# A minibinder on the strands of an FMN-binding protein

A tryptophan, its broad indole ring available for packing, was the most distinctive residue of this site on an FMN-binding protein from Thalassolituus. It lay among β-strands that mixed nonpolar side chains with charged ones, and the binder was a miniprotein of 65 residues. All structures and effects described here were predicted by modelling, and none was tested in the laboratory.

Target sequence: MSSNVKTLWLQAEQKQEAQRVANIELRQARIKYWQAGDTCLWILSDIGKERPITFAVVTRAQKIERMEVMVFREARGDEIRLPAYTAQFVDQTLTDDGELSRHVDGISGATYSVRTMKRIARLALLLDRWITPNNASTVVGAE

Starting binder: NDEEELSEEEEEEVIDFLKEFIEKYPKYYPLFKAVLKSLAVNDPELQETAEELLEKIEELEEEEQ

Structure prediction before any mutation:
Amino acid sequence: MSSNVKTLWLQAEQKQEAQRVANIELRQARIKYWQAGDTCLWILSDIGKERPITFAVVTRAQKIERMEVMVFREARGDEIRLPAYTAQFVDQTLTDDGELSRHVDGISGATYSVRTMKRIARLALLLDRWITPNNASTVVGAE
Amino acid sequence: NDEEELSEEEEEEVIDFLKEFIEKYPKYYPLFKAVLKSLAVNDPELQETAEELLEKIEELEEEEQ
């Protein structure tokens, strides 16, 4: 039974775009994901206030279908895992300016967690764009 | 550290995530099965757990449809 784990090998331009658009430094040369049809699962982490937060992001056709907190490692700021909050990431896309297409509410007392979740959402959308067969390797915001 | 395989810690975290969300997101069962089959092949210590979760998904599919 073969694995559906796939590898996206990052080019220098893609790493630069992730830093510019998502404000995340990608230090590794590749990103792993799982795929069934054109639906992908991404496991992505970035620093919250002091410790990393790990997210599971499901994407399809350059859109977020679900985003969930997989691992939260701090005593405060985990309000981002509430279903009413994560619902705001459903159907998010990335604009030409590199922003999320819909407003995401802040959370008083969880500013770092909200920032990190939005950064990861933007990153997942870039990653999905880069694996899309008809537009692979296209740089966001070339206009 | 830029290899294709997940660490054992990451694989356990994925398993825990799936345990929490299998009943919540049945539309993603094909994706969840792909993940579990991958883990079962790649990590002998997780094989039994992954197979148990695959069986659970199959039971839930029968209950829904």

At the outset, the binder's N-terminal loop ran past target R30, K32 and the tryptophan, W34. Helix 1 crossed target I43, A56, E68, M70 and V71, the next loop brought two tyrosines to target E65, R66 and E68, and helix 2 returned to W34. Each variant was built on, and compared with, the best design so far, called the reference.

## Helix 1 and its neighbours

The V14→I variant was predicted to bind the target more avidly than the starting design. In helix 1, the valine had packed against target I43 and M70, and isoleucine kept both while also reaching W34. One extra carbon probably filled this nonpolar space better without giving up the branched shape. The variant became the reference.

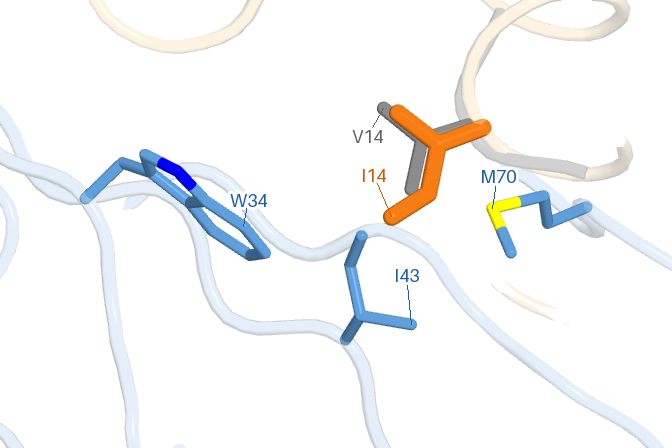
V14→I beside target W34, I43 and M70, with the old side chain gray, the new one orange and target residues blue. Only one of the repeated predictions is pictured each time, with dashes for its possible hydrogen bonds; only those that persist from model to model count as bonds in the text.

The complex with the E5→K/E13→K variant was modelled as less tight than the reference. Binder position 5, in the N-terminal loop, only grazed target K32 in either form. In helix 1, K13 still lay against target V71 but lost the glutamate's salt bridge to R73. Putting a positive charge near that arginine was the likelier cost, although the substitutions were not separated.

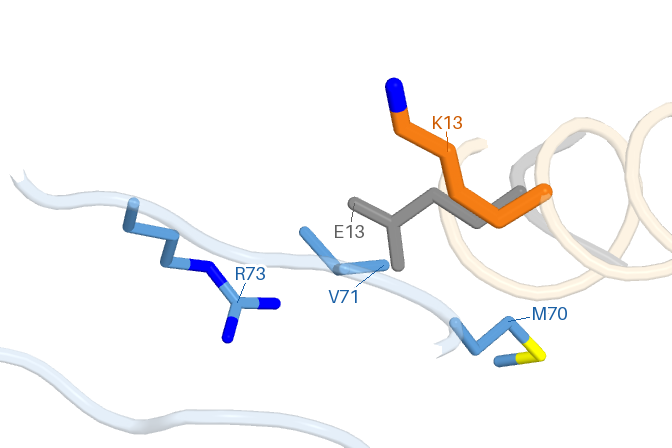
E13→K with target M70, V71 and R73.

The prediction for N1→Q/P30→W was a large loss of binding. Neither residue at binder position 1 held a contact. In helix 2, the proline had just brushed target A36, whereas tryptophan packed on A36 and T39. Meanwhile binder Y28 lost its packing on target T39 and E65, and binder L31 left W34. The bulky ring appeared to win its contacts by displacing its neighbours.

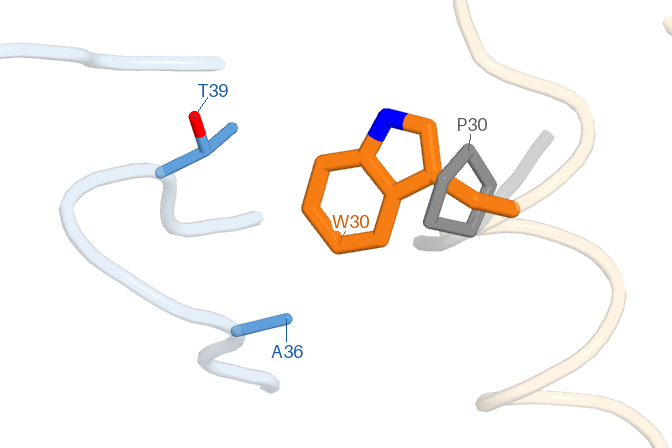
P30→W with target A36 and T39.

When the binder took on E13→M/K24→Y/A34→L, its predicted engagement was impaired. M13 packed on target T54 and V71 but could not pair with R73, and Y24 gave up the lysine's faint contact with target E68. In helix 2, leucine exchanged the alanine's light touch on target W34 and Q35 for packing on N4, while binder L31 lost target C40 and V58. Either the missing charge pair or a disturbed helix 2 could have been responsible.

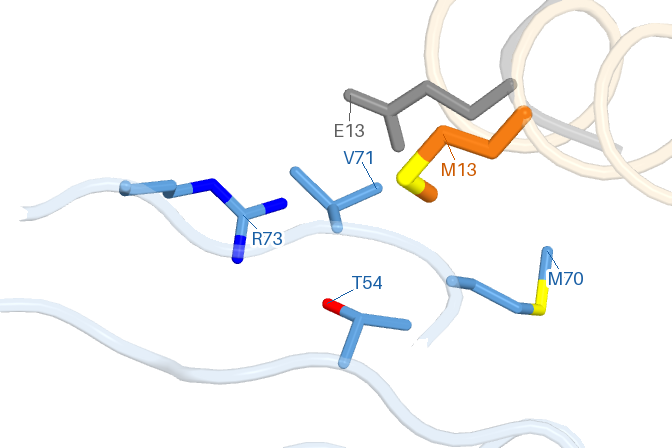
E13→M with target T54, M70, V71 and R73.

With F17→Y in place, computed binding fell. The helix 1 phenylalanine had packed on target A56, E68 and M70, and tyrosine retained only E68. Binder Y25 switched its hydrogen bond from target E68 to R66, E13 lost its salt bridge, and I14 left target W34. A hydroxyl is costly to bury without a partner, and here it seemingly unsettled the surrounding interface.

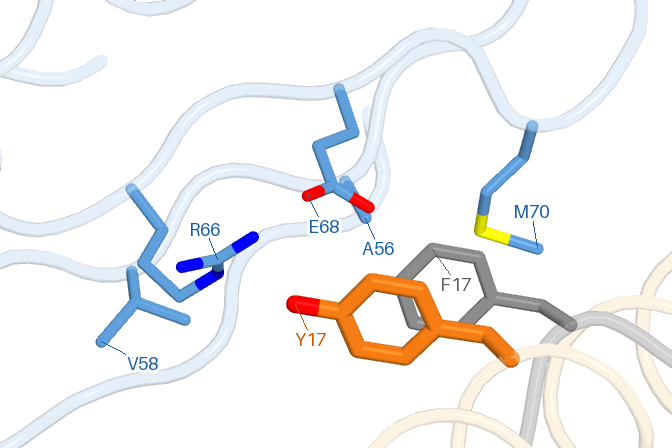
F17→Y with target A56, V58, R66, E68 and M70.

## The N-terminal loop and the flanks of the helices

The L6→F variant was expected to show binding on par with the reference, which still carried only V14→I. The loop leucine already rested on target W34, and phenylalanine added packing on K32. The smaller side chain apparently supplied what this spot needed, so leucine stayed.

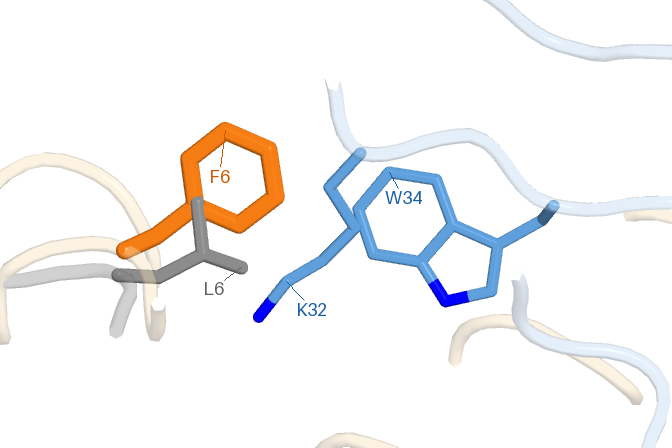
L6→F with target K32 and W34.

The E20→R variant was likely to bind about as well as the reference. The helix 1 glutamate had no lasting contact, while arginine hydrogen-bonded to the backbone of target V69 and M70. Such bonds may barely repay the cost of displacing water and ordering a long side chain. The substitution was not kept.

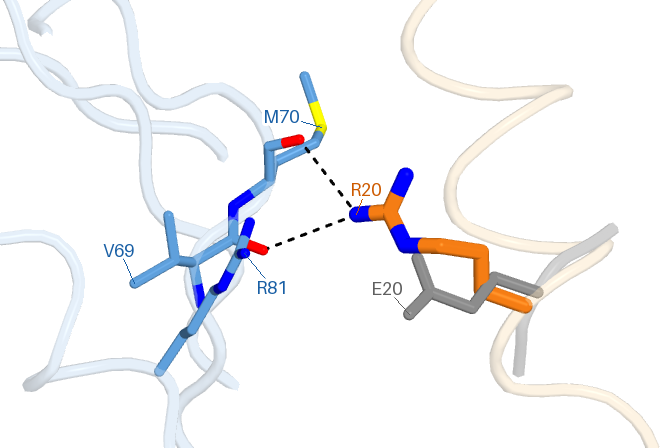
E20→R with target V69, M70 and R81.

The F17→V/A34→N complex was predicted to hold together less tightly than the reference. V17 reached only target M70, giving up A56 and E68. The new asparagine in helix 2 packed on target N4 and hydrogen-bonded to it and to the Q35 backbone, but binder L31 lost target V58. The polar gains probably failed to offset the lost packing, though neither substitution was assessed alone.

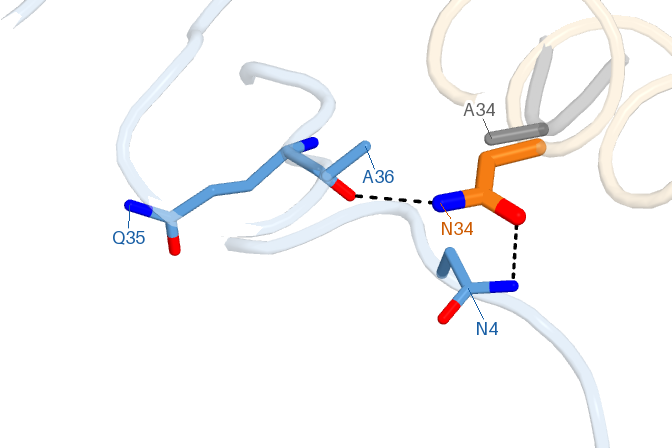
Binder A34→N with target N4, Q35 and A36.

For E5→D/E20→M, the modelled verdict was no change in binding. The shorter loop aspartate packed on target K32, which glutamate had only skimmed, and M20 found no steady partner. Both binder positions seemed peripheral, and the reference stood.

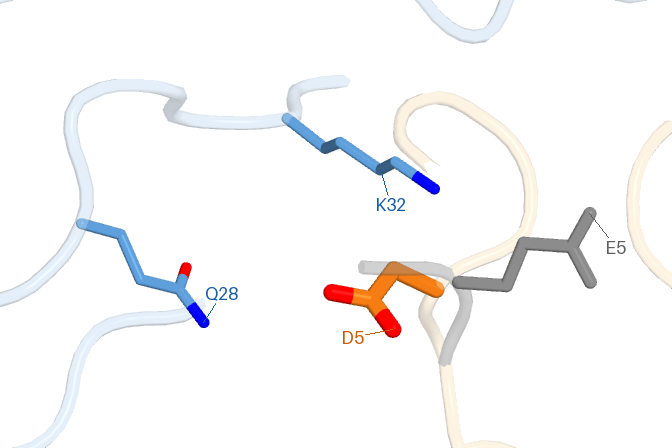
E5→D with target Q28 and K32.

## Helix 2 and the approach from helix 1

Once the binder carried F21→K/A34→V, its predicted engagement was enhanced. K21, in helix 1, packed on target E68 as the phenylalanine had and added a salt bridge: lysine offers both a hydrocarbon stem and a complementary charge. V34 turned the alanine's glancing contact into packing on target W34, although binder L31 lost target C40. Either substitution might have driven the gain, and both entered the reference.

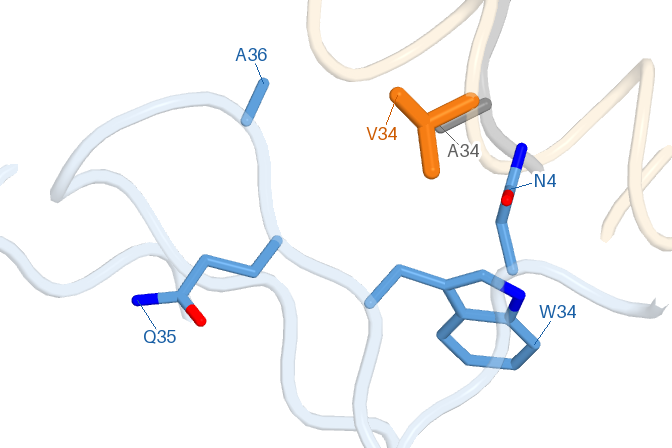
Binder A34→V with target N4, W34, Q35 and A36.

With E11→Q/D16→S/V35→A in place, modelled binding stayed level. Helix 1 positions 11 and 16 had no steady target contact before or after. In helix 2, alanine still packed on target W34, and binder L31 gained target T39 and C40, perhaps compensating for the smaller side chain. None of these substitutions was carried forward.

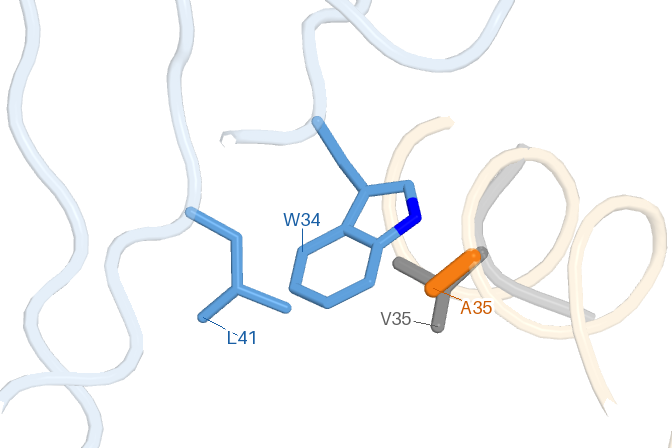
V35→A with target W34 and L41.

The E3→P/E5→Y/L31→Y variant was expected to show far weaker binding than the reference. It yielded no reliable bound arrangement, so its contacts could not be read. The two loop glutamates had only grazed target Q28, R30 and K32, whereas L31 had nestled among target W34, Q35, A36, L41 and V58. A larger, hydroxyl-bearing ring in that snug site was the leading suspect, but not an isolated cause.

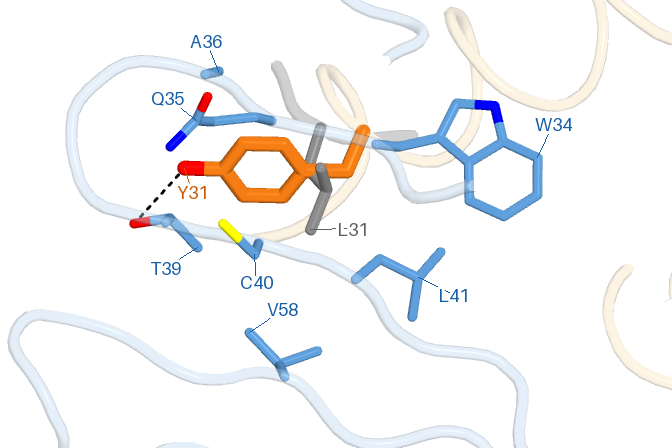
L31→Y with target W34, Q35, A36, T39, C40, L41 and V58.

The Y28→R/P30→I/N42→L variant was likely to bind far less avidly than the reference, and it too could not be placed with confidence. The loop tyrosine had packed on target T39, V58, E65 and R66 and hydrogen-bonded to E65. In helix 2, P30 had brushed target A36, and N42 had hydrogen-bonded to target S3. Losing the well-connected ring plausibly mattered most, though the other two substitutions may have contributed.

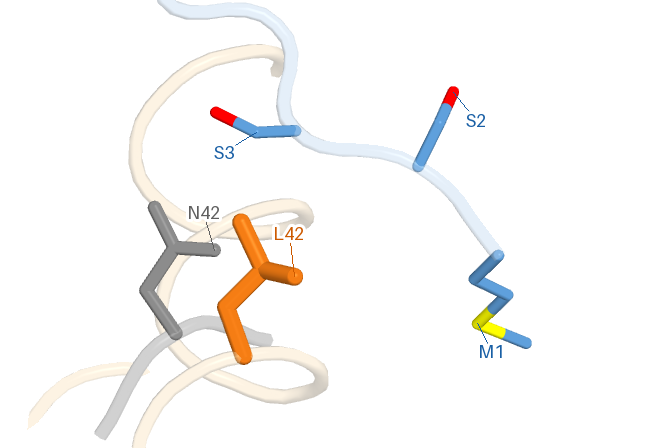
N42→L with target M1, S2 and S3, the variant laid onto the earlier design's pose.

## Contacts around target R30, K32 and M70

The complex with E4→D/K27→Q/N42→E was computed to be tighter than the reference. In the N-terminal loop, D4 hydrogen-bonded to target T7 and packed on R30, where glutamate had merely skimmed K32. E42, in helix 2, traded the bond to target S3 for a salt bridge with K32. These gains presumably outweighed the loss of binder K27's salt bridge to target E65 and of Y28's packing on the same residue. All three substitutions joined the reference, their separate contributions unknown.

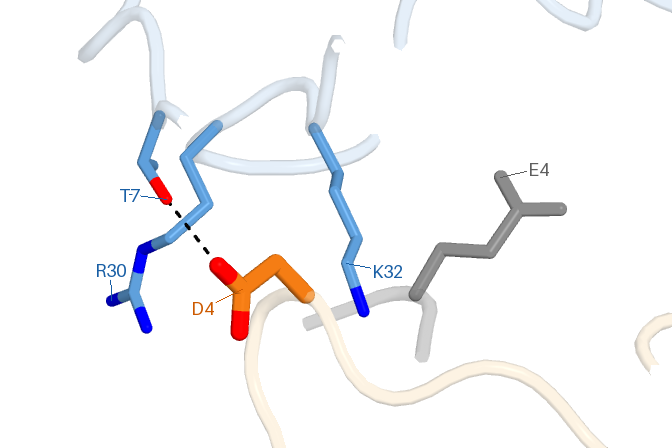
E4→D with target T7, R30 and K32, the old binder laid onto the new pose.

The predicted effect of L6→F on this new reference was again no change. Phenylalanine packed on target K32 and I43 as well as W34, and binder S38 gained a hydrogen bond to W34. The contacts did not explain why the richer interface brought no benefit, and leucine was retained.

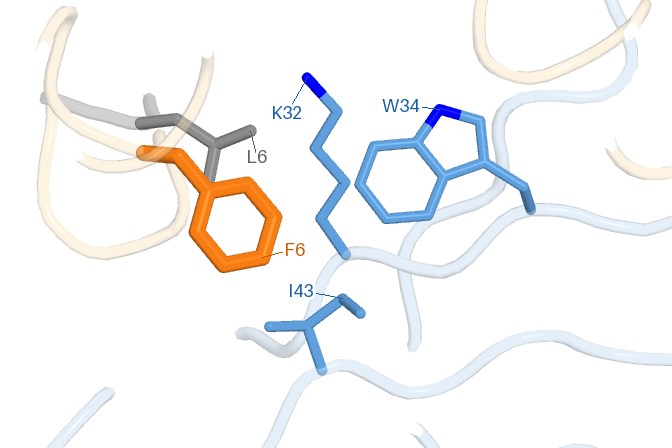
L6→F with target K32, W34 and I43.

When the binder took on D4→G/E13→F/F17→P, its predicted engagement was severely impaired, and no dependable complex emerged. The substitutions removed the side chains that had met target T7 and R30, paired with R73, and covered A56, E68 and M70. Proline, lacking a backbone NH, may also have distorted helix 1. The damage could not be assigned to any one of them.

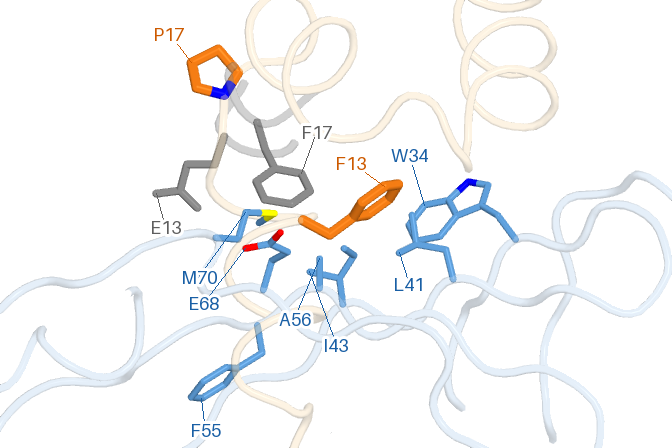
E13→F/F17→P with target W34, L41, I43, F55, A56, E68 and M70, the variant laid onto the earlier design's pose.

## The assembled interface

The best design carried E4→D/V14→I/F21→K/K27→Q/A34→V/N42→E. It was predicted to bind far better than the starting design, with a confidently modelled interface.

Final binder: NDEDELSEEEEEEIIDFLKEKIEKYPQYYPLFKVVLKSLAVEDPELQETAEELLEKIEELEEEEQ

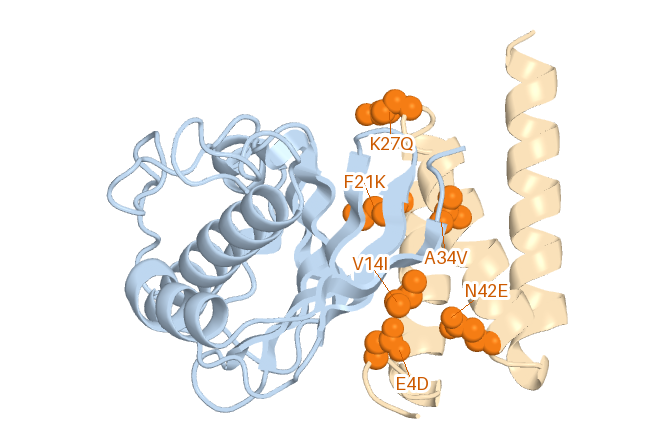
The whole final complex, with the target pale blue, the binder pale orange and side chains that differ from the start as orange spheres.

The predictions favored a closely fitted nonpolar centre. Binder L6, L31, V34 and V35 gathered on target W34, while I14 and F17 shared target M70. Isoleucine surpassed valine at binder position 14, although its contact with W34 did not persist in the final model. Phenylalanine suited position 17, where even an added hydroxyl was unfavorable. Binder Y25 and Y28 combined ring packing with hydrogen bonds to target E68 and E65, respectively.

Around that centre, the models favored complementary charges: acidic binder residues at 3, 4, 13 and 42 facing target R30, K32 and R73, and lysines at 21 and 24 facing target E68. Much of this evidence came from combined substitutions, as did the cautions against large rings at binder positions 30 and 31, against replacing E13 or Y28, and against proline within helix 1. Additional contacts at binder positions 5, 6 and 20 earned no predicted advantage. The favored design extended its packing and charge pairing while leaving F17, Y28 and L31 seated on the target.